Interviewer: How does a small helical binder fit a site that mixes aromatic rings and aliphatic patches with acidic side chains? Here the site belongs to a bacterial [ribosomal protein bS18]-alanine N-acetyltransferase.

The target sequence is: MSASIRPEAQAQTRAMSPADVYAVAEVEKSSYQFPWSIGIFRDCLLAGYYSQVLEVSGVVSGYSIMSVAGTEAHLLNICVHPSCQRLGYGRQLLNSVLLRADELGVEQVFLEVRPSNDIAIALYESVGFKLVGTHLSYYQAVDGRQDAVIYAVSISSIH

The starting minibinder is: DVFKEFFYYRRKAFYIIKAEQDEETIRILLKIAKKMEKAYNKGDKKGLEEAINEYIKFVEKYYQ

The two are predicted to dock like this:
């Protein structure tokens, strides 16, 4: 029964505004061990980064932040509240990011992800992202050194 | 060419920003990344070199 009134009929993306940062921070706190503060989200907006929110039934339930420079963009983060995960909203938000990148004349979008994050990698690959390199971590982690893998998509390849 | 190096250093800064736990470090790196981006968009070679050097010096302290 709940599937017959699925939120995707009421889900939409829109530009993030300063009024959204409290709700975005709550999504962040629910999703990450080391969440970004409201101040960091404000810094991203002041930097002019393309920032979106995902609303589900009028409730901010996800966000994305993308930096654009020239024909390249960097997806800094994309996040969906845990209670809304595995319902296609992550893909919906990612597709909205890629559509906006295309509108802005971006040719390639880059992101970095931990190699152990199989769920995120599968999502990125499903929309055309491909592994383009590695970035050796110079962070010390509790359980050892961490690398990041670099993924990119060419906007022309997803039309 | 420093304009080619911009993309490398911007990506490194964002990697640290995503992995870092310390809010002050994140906010400093966001400011440095913004300086790099502004200089790049304006074609300001000297400004970009300065912002990249600021990143490098900050990261050296970070990994002590």
């Amino acid at each position: 029964m709940s599937a017959s009134i699925r939120p995707e009929a009421q889900a939409q993306t829109r530009a993030m505004s300063p009024a959204d940062v409290y709700a975005v921070a709550e999504v962040e706190k629910s999703s990450y061990q080391f969440p970004w503060s409201i101040g960091i989200f404000r810094d991203c907006l002041l930097a002019g980064y393309y920032s979106q929110v995902l609303e589900v039934s009028g409730v901010v339930s996800g966000y994305s932040i993308m930096s654009v420079a020239g024909t390249e963009a960097h997806l800094l983060n994309i996040c969906v509240h845990p209670s809304c995960q595995r319902l296609g909203y992550g893909r919906q938000l990612l597709n909205s990011v890629l559509l906006r990148a295309d509108e802005l004349g971006v040719e390639q979008v880059f992101l970095e992800v931990r190699p152990s994050n199989d769920i995120a990698i599968a999502l990125y690959e499903s929309v055309g992202f491909k592994l383009v390199g590695t970035h050796l971590s110079y962070y010390q982690a509790v359980d050892g050194r961490q690398d990041a893998v670099i993924y990119a998509v060419s906007i022309s390849s997803i039309h | 060419d420093v304009f080619k190096e911009f993309f490398y250093y911007r990506r490194k800064a964002f990697y640290i920003i995503k992995a870092e736990q310390d809010e002050e470090t994140i906010r400093i790196l966001l400011k440095i990344a913004k300086k790099m981006e502004k200089a790049y968009n304006k074609g300001d070679k000297k400004g970009l070199e300065e912002a990249i050097n600021e990143y490098i010096k900050f990261v050296e302290k970070y990994y002590q």

Designer: It has to cover oily surface while finding partners for polar groups. Every structure and outcome here is a computed prediction, with no laboratory measurement behind it. Each variant is compared with the parent, the best design so far. Edits always refer to the binder, and three-letter residue names refer to the target unless I say otherwise.

Interviewer: What does R10A+R11E+E23K do?

Designer: In the first helix, binder Arg10 hydrogen-bonds to Ser67 and binder Arg11 pairs with Glu72; in the second, binder Glu23 bonds to Ser37. The variant is predicted to impair binding. The pose shifts, the alanine loses contact, and the new glutamate sits near Glu112, where repulsion may contribute.

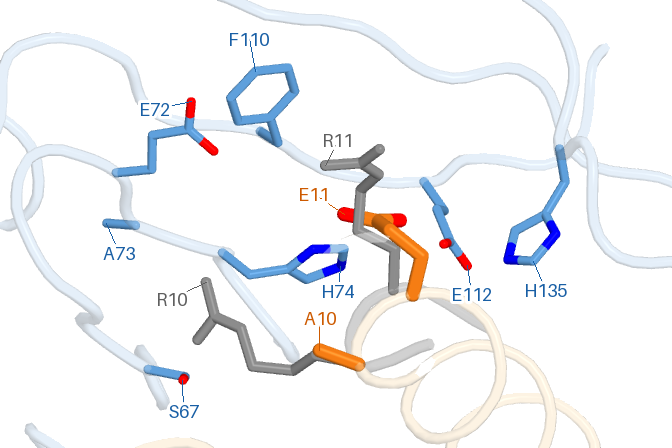
R11E and R10A near target Ser67, Glu72 and Glu112, with old side chains gray, new ones orange and target residues blue. Each close-up shows one of several predicted models, with close polar atoms joined by dashes; the description keeps to bonds found in a majority of the models.

Interviewer: And F14Y+I16F+Y63K?

Designer: Binder Phe14 lies against Tyr49, Ser67, His74 and Leu76, while the other two touch Tyr138 and Tyr139. Predicted binding is about unchanged. The added hydroxyl bonds to Tyr49 and Ser67, perhaps offsetting contacts lost at both other positions.

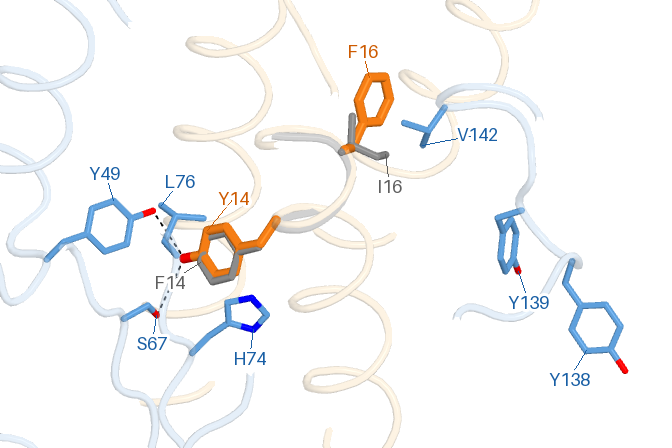
F14Y and I16F with target Tyr49, Ser67, Tyr138 and Tyr139.

Interviewer: What about A19D+E20D?

Designer: Both original residues graze Tyr139. Modelled binding stays level. Both aspartates form salt bridges with Arg145, and the first also with Arg114, but these may only repay the cost of shedding water.

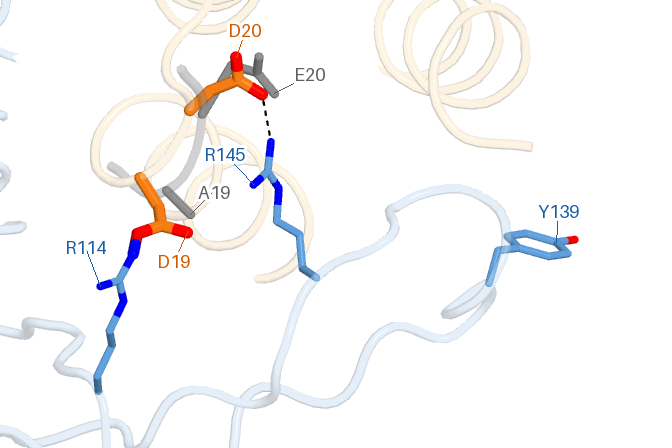
A19D and E20D with target Arg114, Tyr139 and Arg145.

Interviewer: How does R10S+L30W+K34F fare?

Designer: The arginine bonds to Ser67, the leucine touches Cys44, and the lysine bonds to the Ala47 backbone. Together the edits are predicted to impair binding. Tryptophan spreads across Trp36, Ile40, Cys44, Tyr49 and Leu76, apparently without making up for the lost hydrogen bonds and packing elsewhere.

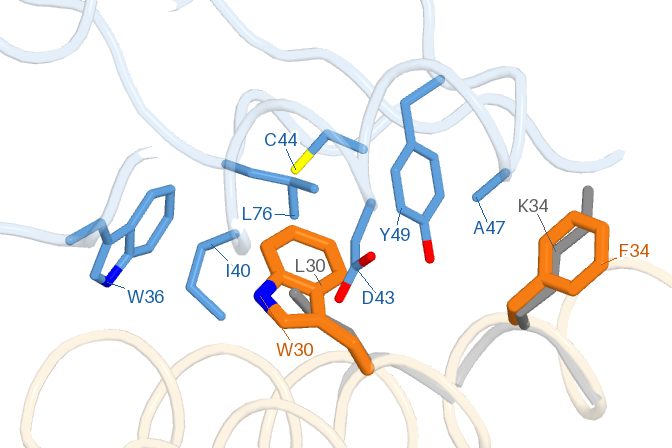
L30W and K34F with target Trp36, Cys44, Ala47 and Tyr49.

Interviewer: And Q21K+K34R+Y62H?

Designer: These positions touch Phe34, Ala47 and Tyr139, respectively. This variant is predicted to improve binding and becomes the parent. Lysine keeps Phe34, arginine keeps Ala47 without the backbone bond, and histidine disengages, so the contacts do not explain the gain.

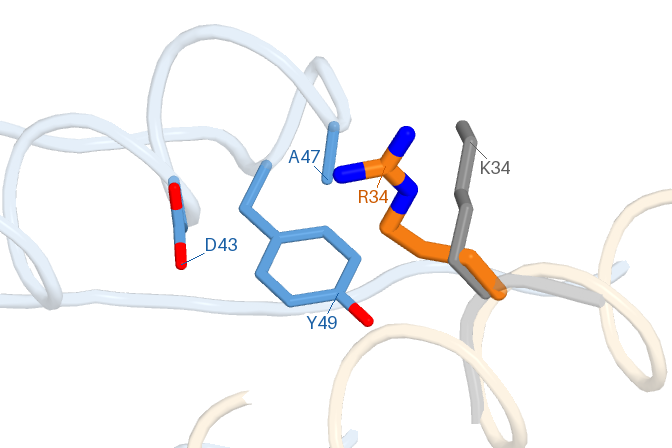
K34R with target Asp43, Ala47 and Tyr49.

Interviewer: What happens with F14R+R27L+V59I?

Designer: The phenylalanine rests on Ser67, His74 and Leu76, binder Arg27 pairs with Asp43, and the valine has no stable partner. The set is predicted to impair binding severely, and the binder cannot be placed reliably. Burying a charge while removing a salt bridge is a plausible cause.

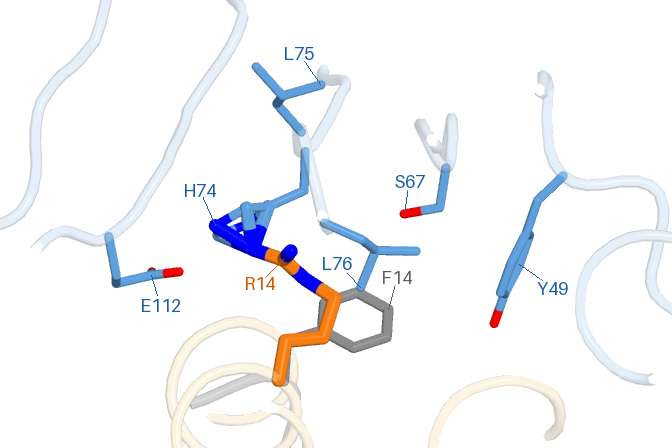
F14R with target Ser67, His74 and Leu76.

Interviewer: And with R10F+R11K+Y15Q?

Designer: In this parent, binder Arg10 skims the Ser67 strand, binder Arg11 touches His74, and binder Tyr15 nestles among Glu112, His135, Tyr139 and Ala148, bonding to the Gln146 backbone. These edits are predicted to impair binding greatly. Phenylalanine and lysine still make contact, but glutamine hardly reaches, suggesting the tyrosine ring is missed.

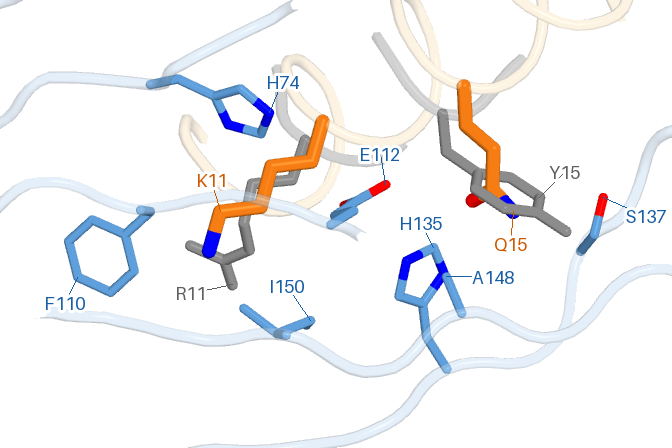
Y15Q and R11K with target His74, Glu112, His135 and Ala148.

Interviewer: What of K12Q+A19G?

Designer: The lysine only brushes His135 and Tyr138, and the alanine Val142. The pair is predicted to improve binding and is carried forward. Glycine makes no lasting contact, while glutamine lies against Tyr138 and hydrogen-bonds to it. That may help, as may new bonds from binder Tyr15 and Arg34 to the target backbone.

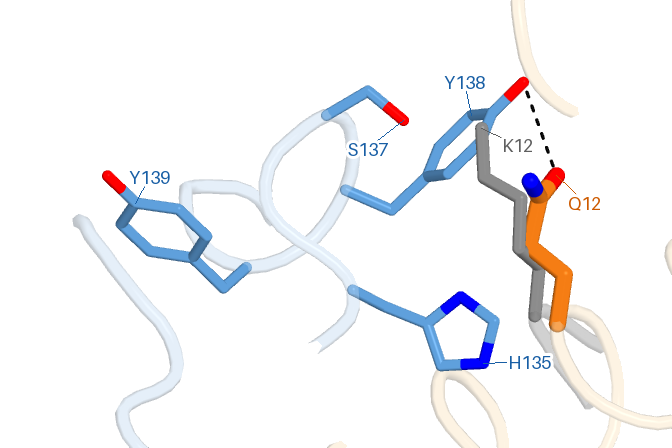
K12Q with target His135, Tyr138 and Tyr139.

Interviewer: How about F14Q+R27H?

Designer: The ring covers Ser67, His74 and Leu76, and the arginine pairs with Asp43. Replacing both is predicted to impair binding sharply. Glutamine still meets His74 and Leu76, and histidine bonds to Asp43, but they probably substitute poorly for an oily ring and a full charge.

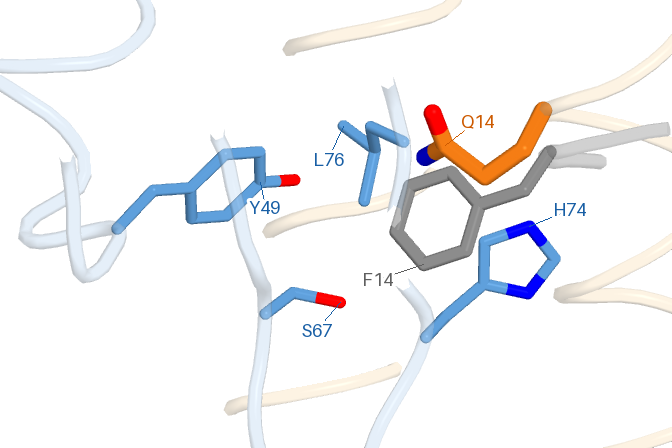
F14Q with target Ser67, His74 and Leu76.

Interviewer: And Q12I+I17M+R34D?

Designer: The glutamine bonds to Tyr138, the isoleucine touches Trp36, and the arginine bonds to the Leu46 backbone. This combination is predicted to impair binding. The new isoleucine finds Leu136 and Tyr139, but both bonds vanish and methionine only grazes Trp36; any of those losses could matter.

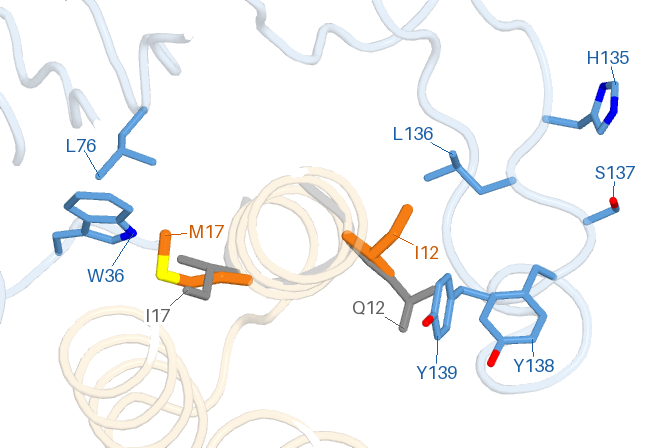
Q12I and I17M with target Trp36, Leu136, Tyr138 and Tyr139.

Interviewer: What does Q12D+R34K+V59L give?

Designer: The same bonds to Tyr138 and Leu46 are at stake, and the valine now touches Tyr138. Binding is expected to hold steady. Aspartate bonds to His135, Ser137 and the Tyr138 backbone, lysine bonds to the Ala47 backbone, and leucine meets Tyr139, seemingly an even trade.

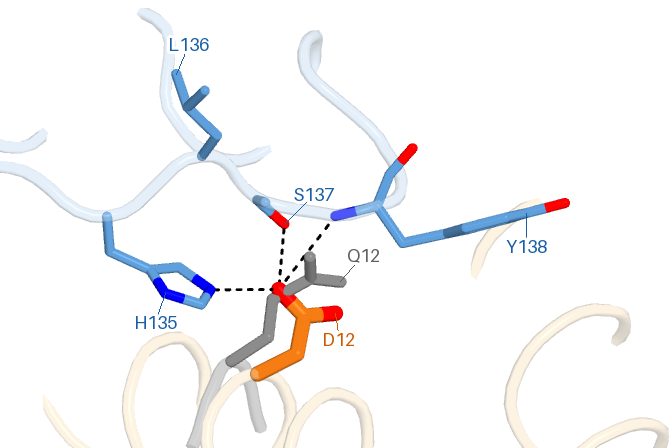
Q12D with target His135, Ser137 and Tyr138.

Interviewer: And Q12S+V59I?

Designer: Both parent residues contact Tyr138. Little change in binding is predicted, so the parent stays. Serine loses the hydrogen bond and isoleucine moves to Tyr139, which suggests the glutamine's bond is dispensable.

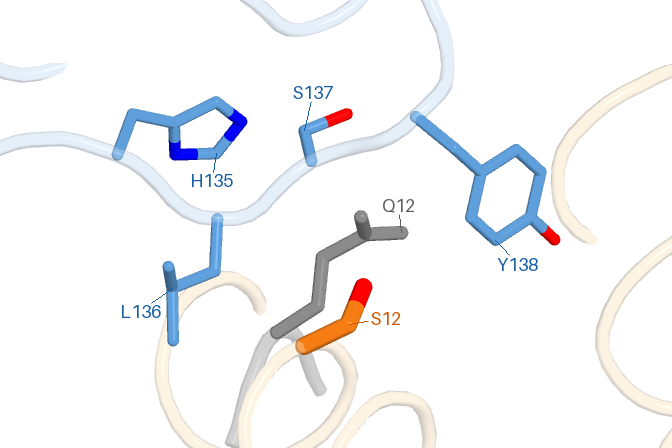
Q12S with target Ser137 and Tyr138.

Interviewer: What about F14L+E23D+L30I?

Designer: The phenylalanine sits on Ser67, His74 and Leu76, the glutamate meets Ser37 and Ile40, and the leucine lies loosely near Cys44. The variant is predicted to impair binding heavily. Aspartate keeps Ser37 but loses Ile40, and isoleucine stays loose. The new leucine loses Ser67, hinting that hydrophobicity cannot replace the ring's shape.

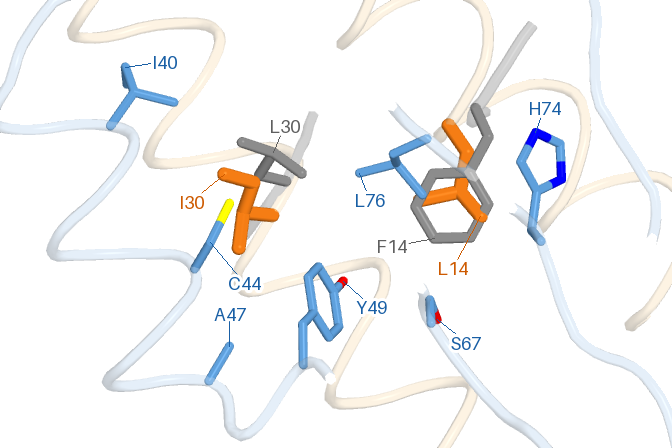
F14L and L30I with target Cys44, Ser67, His74 and Leu76.

Interviewer: And R10E+F14D+Y40F?

Designer: Binder Arg10 here engages Ser67, Ala69 and Glu72, binder Phe14 occupies its usual patch, and binder Tyr40 touches Ala69. The changes are predicted to impair binding drastically. No trustworthy arrangement emerges, possibly because the new acids face an already acidic site.

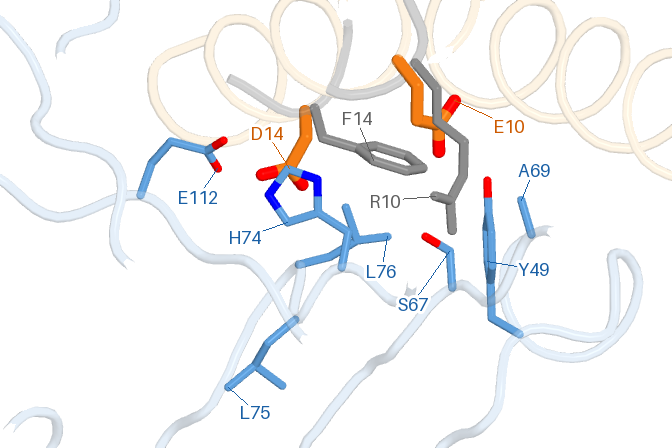
R10E and F14D with target Ser67, His74, Leu76 and Glu112.

Interviewer: How does R11Y+K21S+R27H compare?

Designer: The arginines pair with Glu72 and Asp43, and the lysine leans on Phe34. This trio is predicted to impair binding by a wide margin. Tyrosine retains His74 and Phe110, histidine bonds to Asp43, and serine loses contact. Giving up both salt bridges probably contributes.

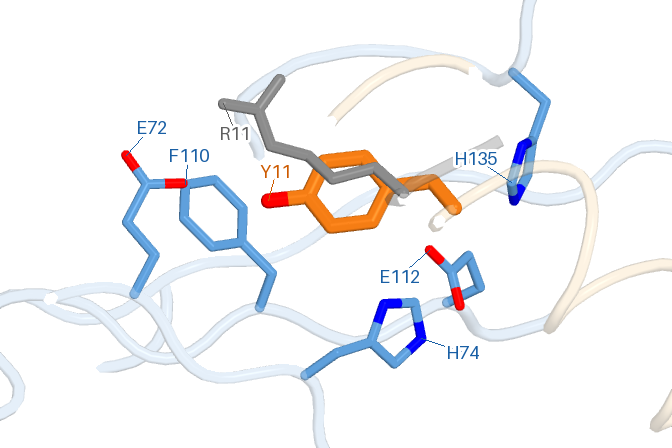
R11Y with target Glu72, His74 and Phe110.

Interviewer: And F7N+F14Y+E20K?

Designer: Binder Phe7 touches Glu72, binder Phe14 covers Ser67, His74 and Leu76, and the glutamate is free. The edits are predicted to impair binding. Asparagine bonds to Glu72, tyrosine bonds to Tyr49, and lysine stays free, but binder Arg10 loses packing, which may outweigh the new bonds.

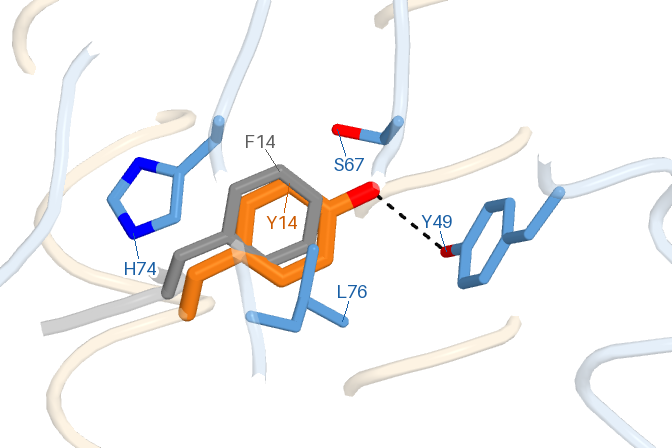
F14Y with target Tyr49, Ser67, His74 and Leu76.

Interviewer: What comes of F7L+I17K+R34N?

Designer: The originals contact Glu72, Trp36 and the Leu46 backbone, respectively. Swapping them is predicted to impair binding strongly. Leucine and lysine keep those partners, while asparagine loses the backbone bond. That loss, or a charge replacing an oily side chain, could be responsible.

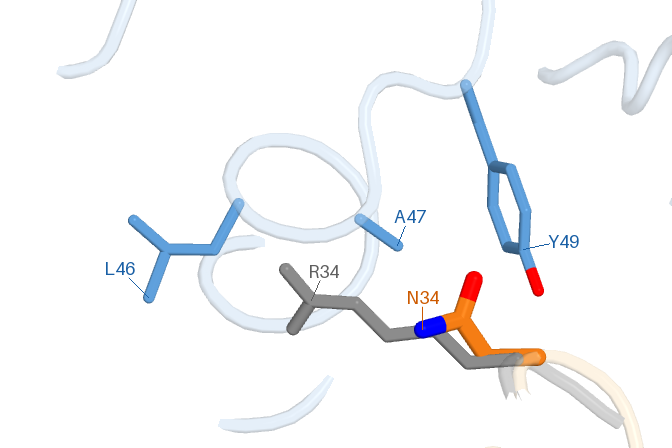
R34N with target Leu46, Ala47 and Tyr49.

Interviewer: And Y8D+Q12E+F14Y?

Designer: Binder Tyr8 has no regular partner, the glutamine bonds to Tyr138, and the phenylalanine covers its strand patch. The variant is predicted to impair binding. Aspartate stays free, glutamate meets Tyr138 and Tyr139, and the hydroxyl bonds to Tyr49 and Ser67. Binder Arg10 again loses packing, a possible cost.

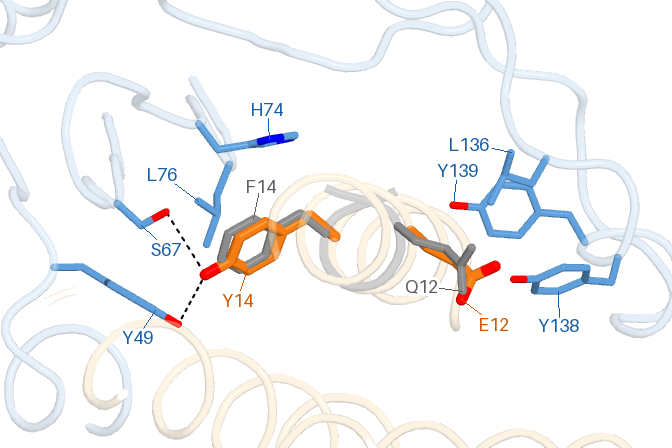
F14Y and Q12E with target Tyr49, Ser67, Tyr138 and Tyr139.

Interviewer: What about Y8P+Q12S+E23D?

Designer: The tyrosine is free, the glutamine bonds to Tyr138, and the glutamate meets Ser37 and Ile40. This set is predicted to improve binding and is kept. Proline stays off the target, serine fits against Tyr138 and Tyr139, aspartate retains both partners, and binder Tyr63 gains Arg145. A closer fit is plausible, though no single edit can take the credit.

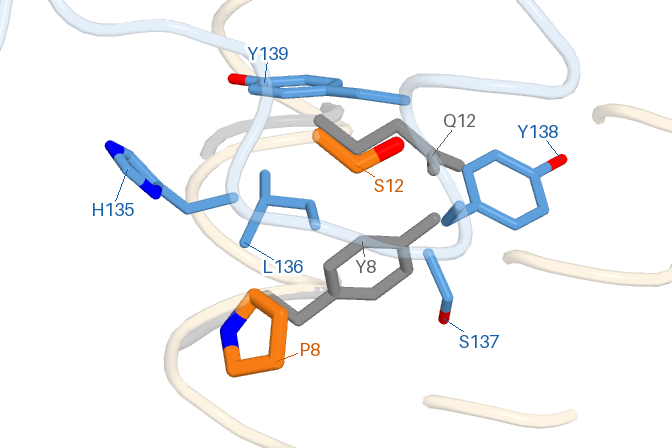
Q12S and Y8P with target His135, Tyr138 and Tyr139.

Interviewer: Which design is best overall?

Designer: That one, with far better predicted binding than the start. It carries Y8P+K12S+A19G+Q21K+E23D+K34R+Y62H.

Its sequence is: DVFKEFFPYRRSAFYIIKGEKDDETIRILLKIARKMEKAYNKGDKKGLEEAINEYIKFVEKHYQ

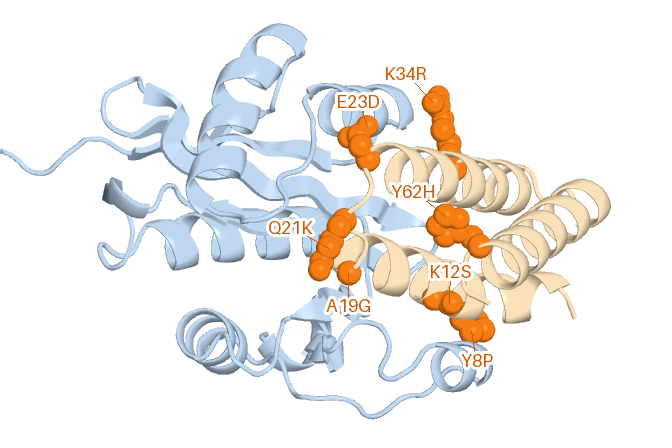
The final complex, with the target pale blue, the binder pale orange and side chains that differ from the start as orange spheres.

Interviewer: So what does this target want from a binder?

Designer: The edits come in groups, so individual preferences are inferences. On the binder's first helix, the predictions favor phenylalanine at 14 against His74 and Leu76, tyrosine at 15 by Glu112 and Ala148, and arginines at 10 and 11 for Ser67 and Glu72. On the second, they favor an acid at 23 for Ser37, arginine at 27 for Asp43, and a long basic side chain at 34 by Ala47. Binder Lys18 and Glu37 also make hydrogen bonds, but are never varied. Binder position 12 is more permissive, with serine or glutamine suiting Tyr138.

The predictions disfavor removing the rings at binder positions 14 and 15, putting acids at 10, 11 or 34, or giving up arginine at 27. Even tyrosine at 14 appears only in variants that are level or worse, so extra hydrogen bonds are no guarantee of better predicted binding.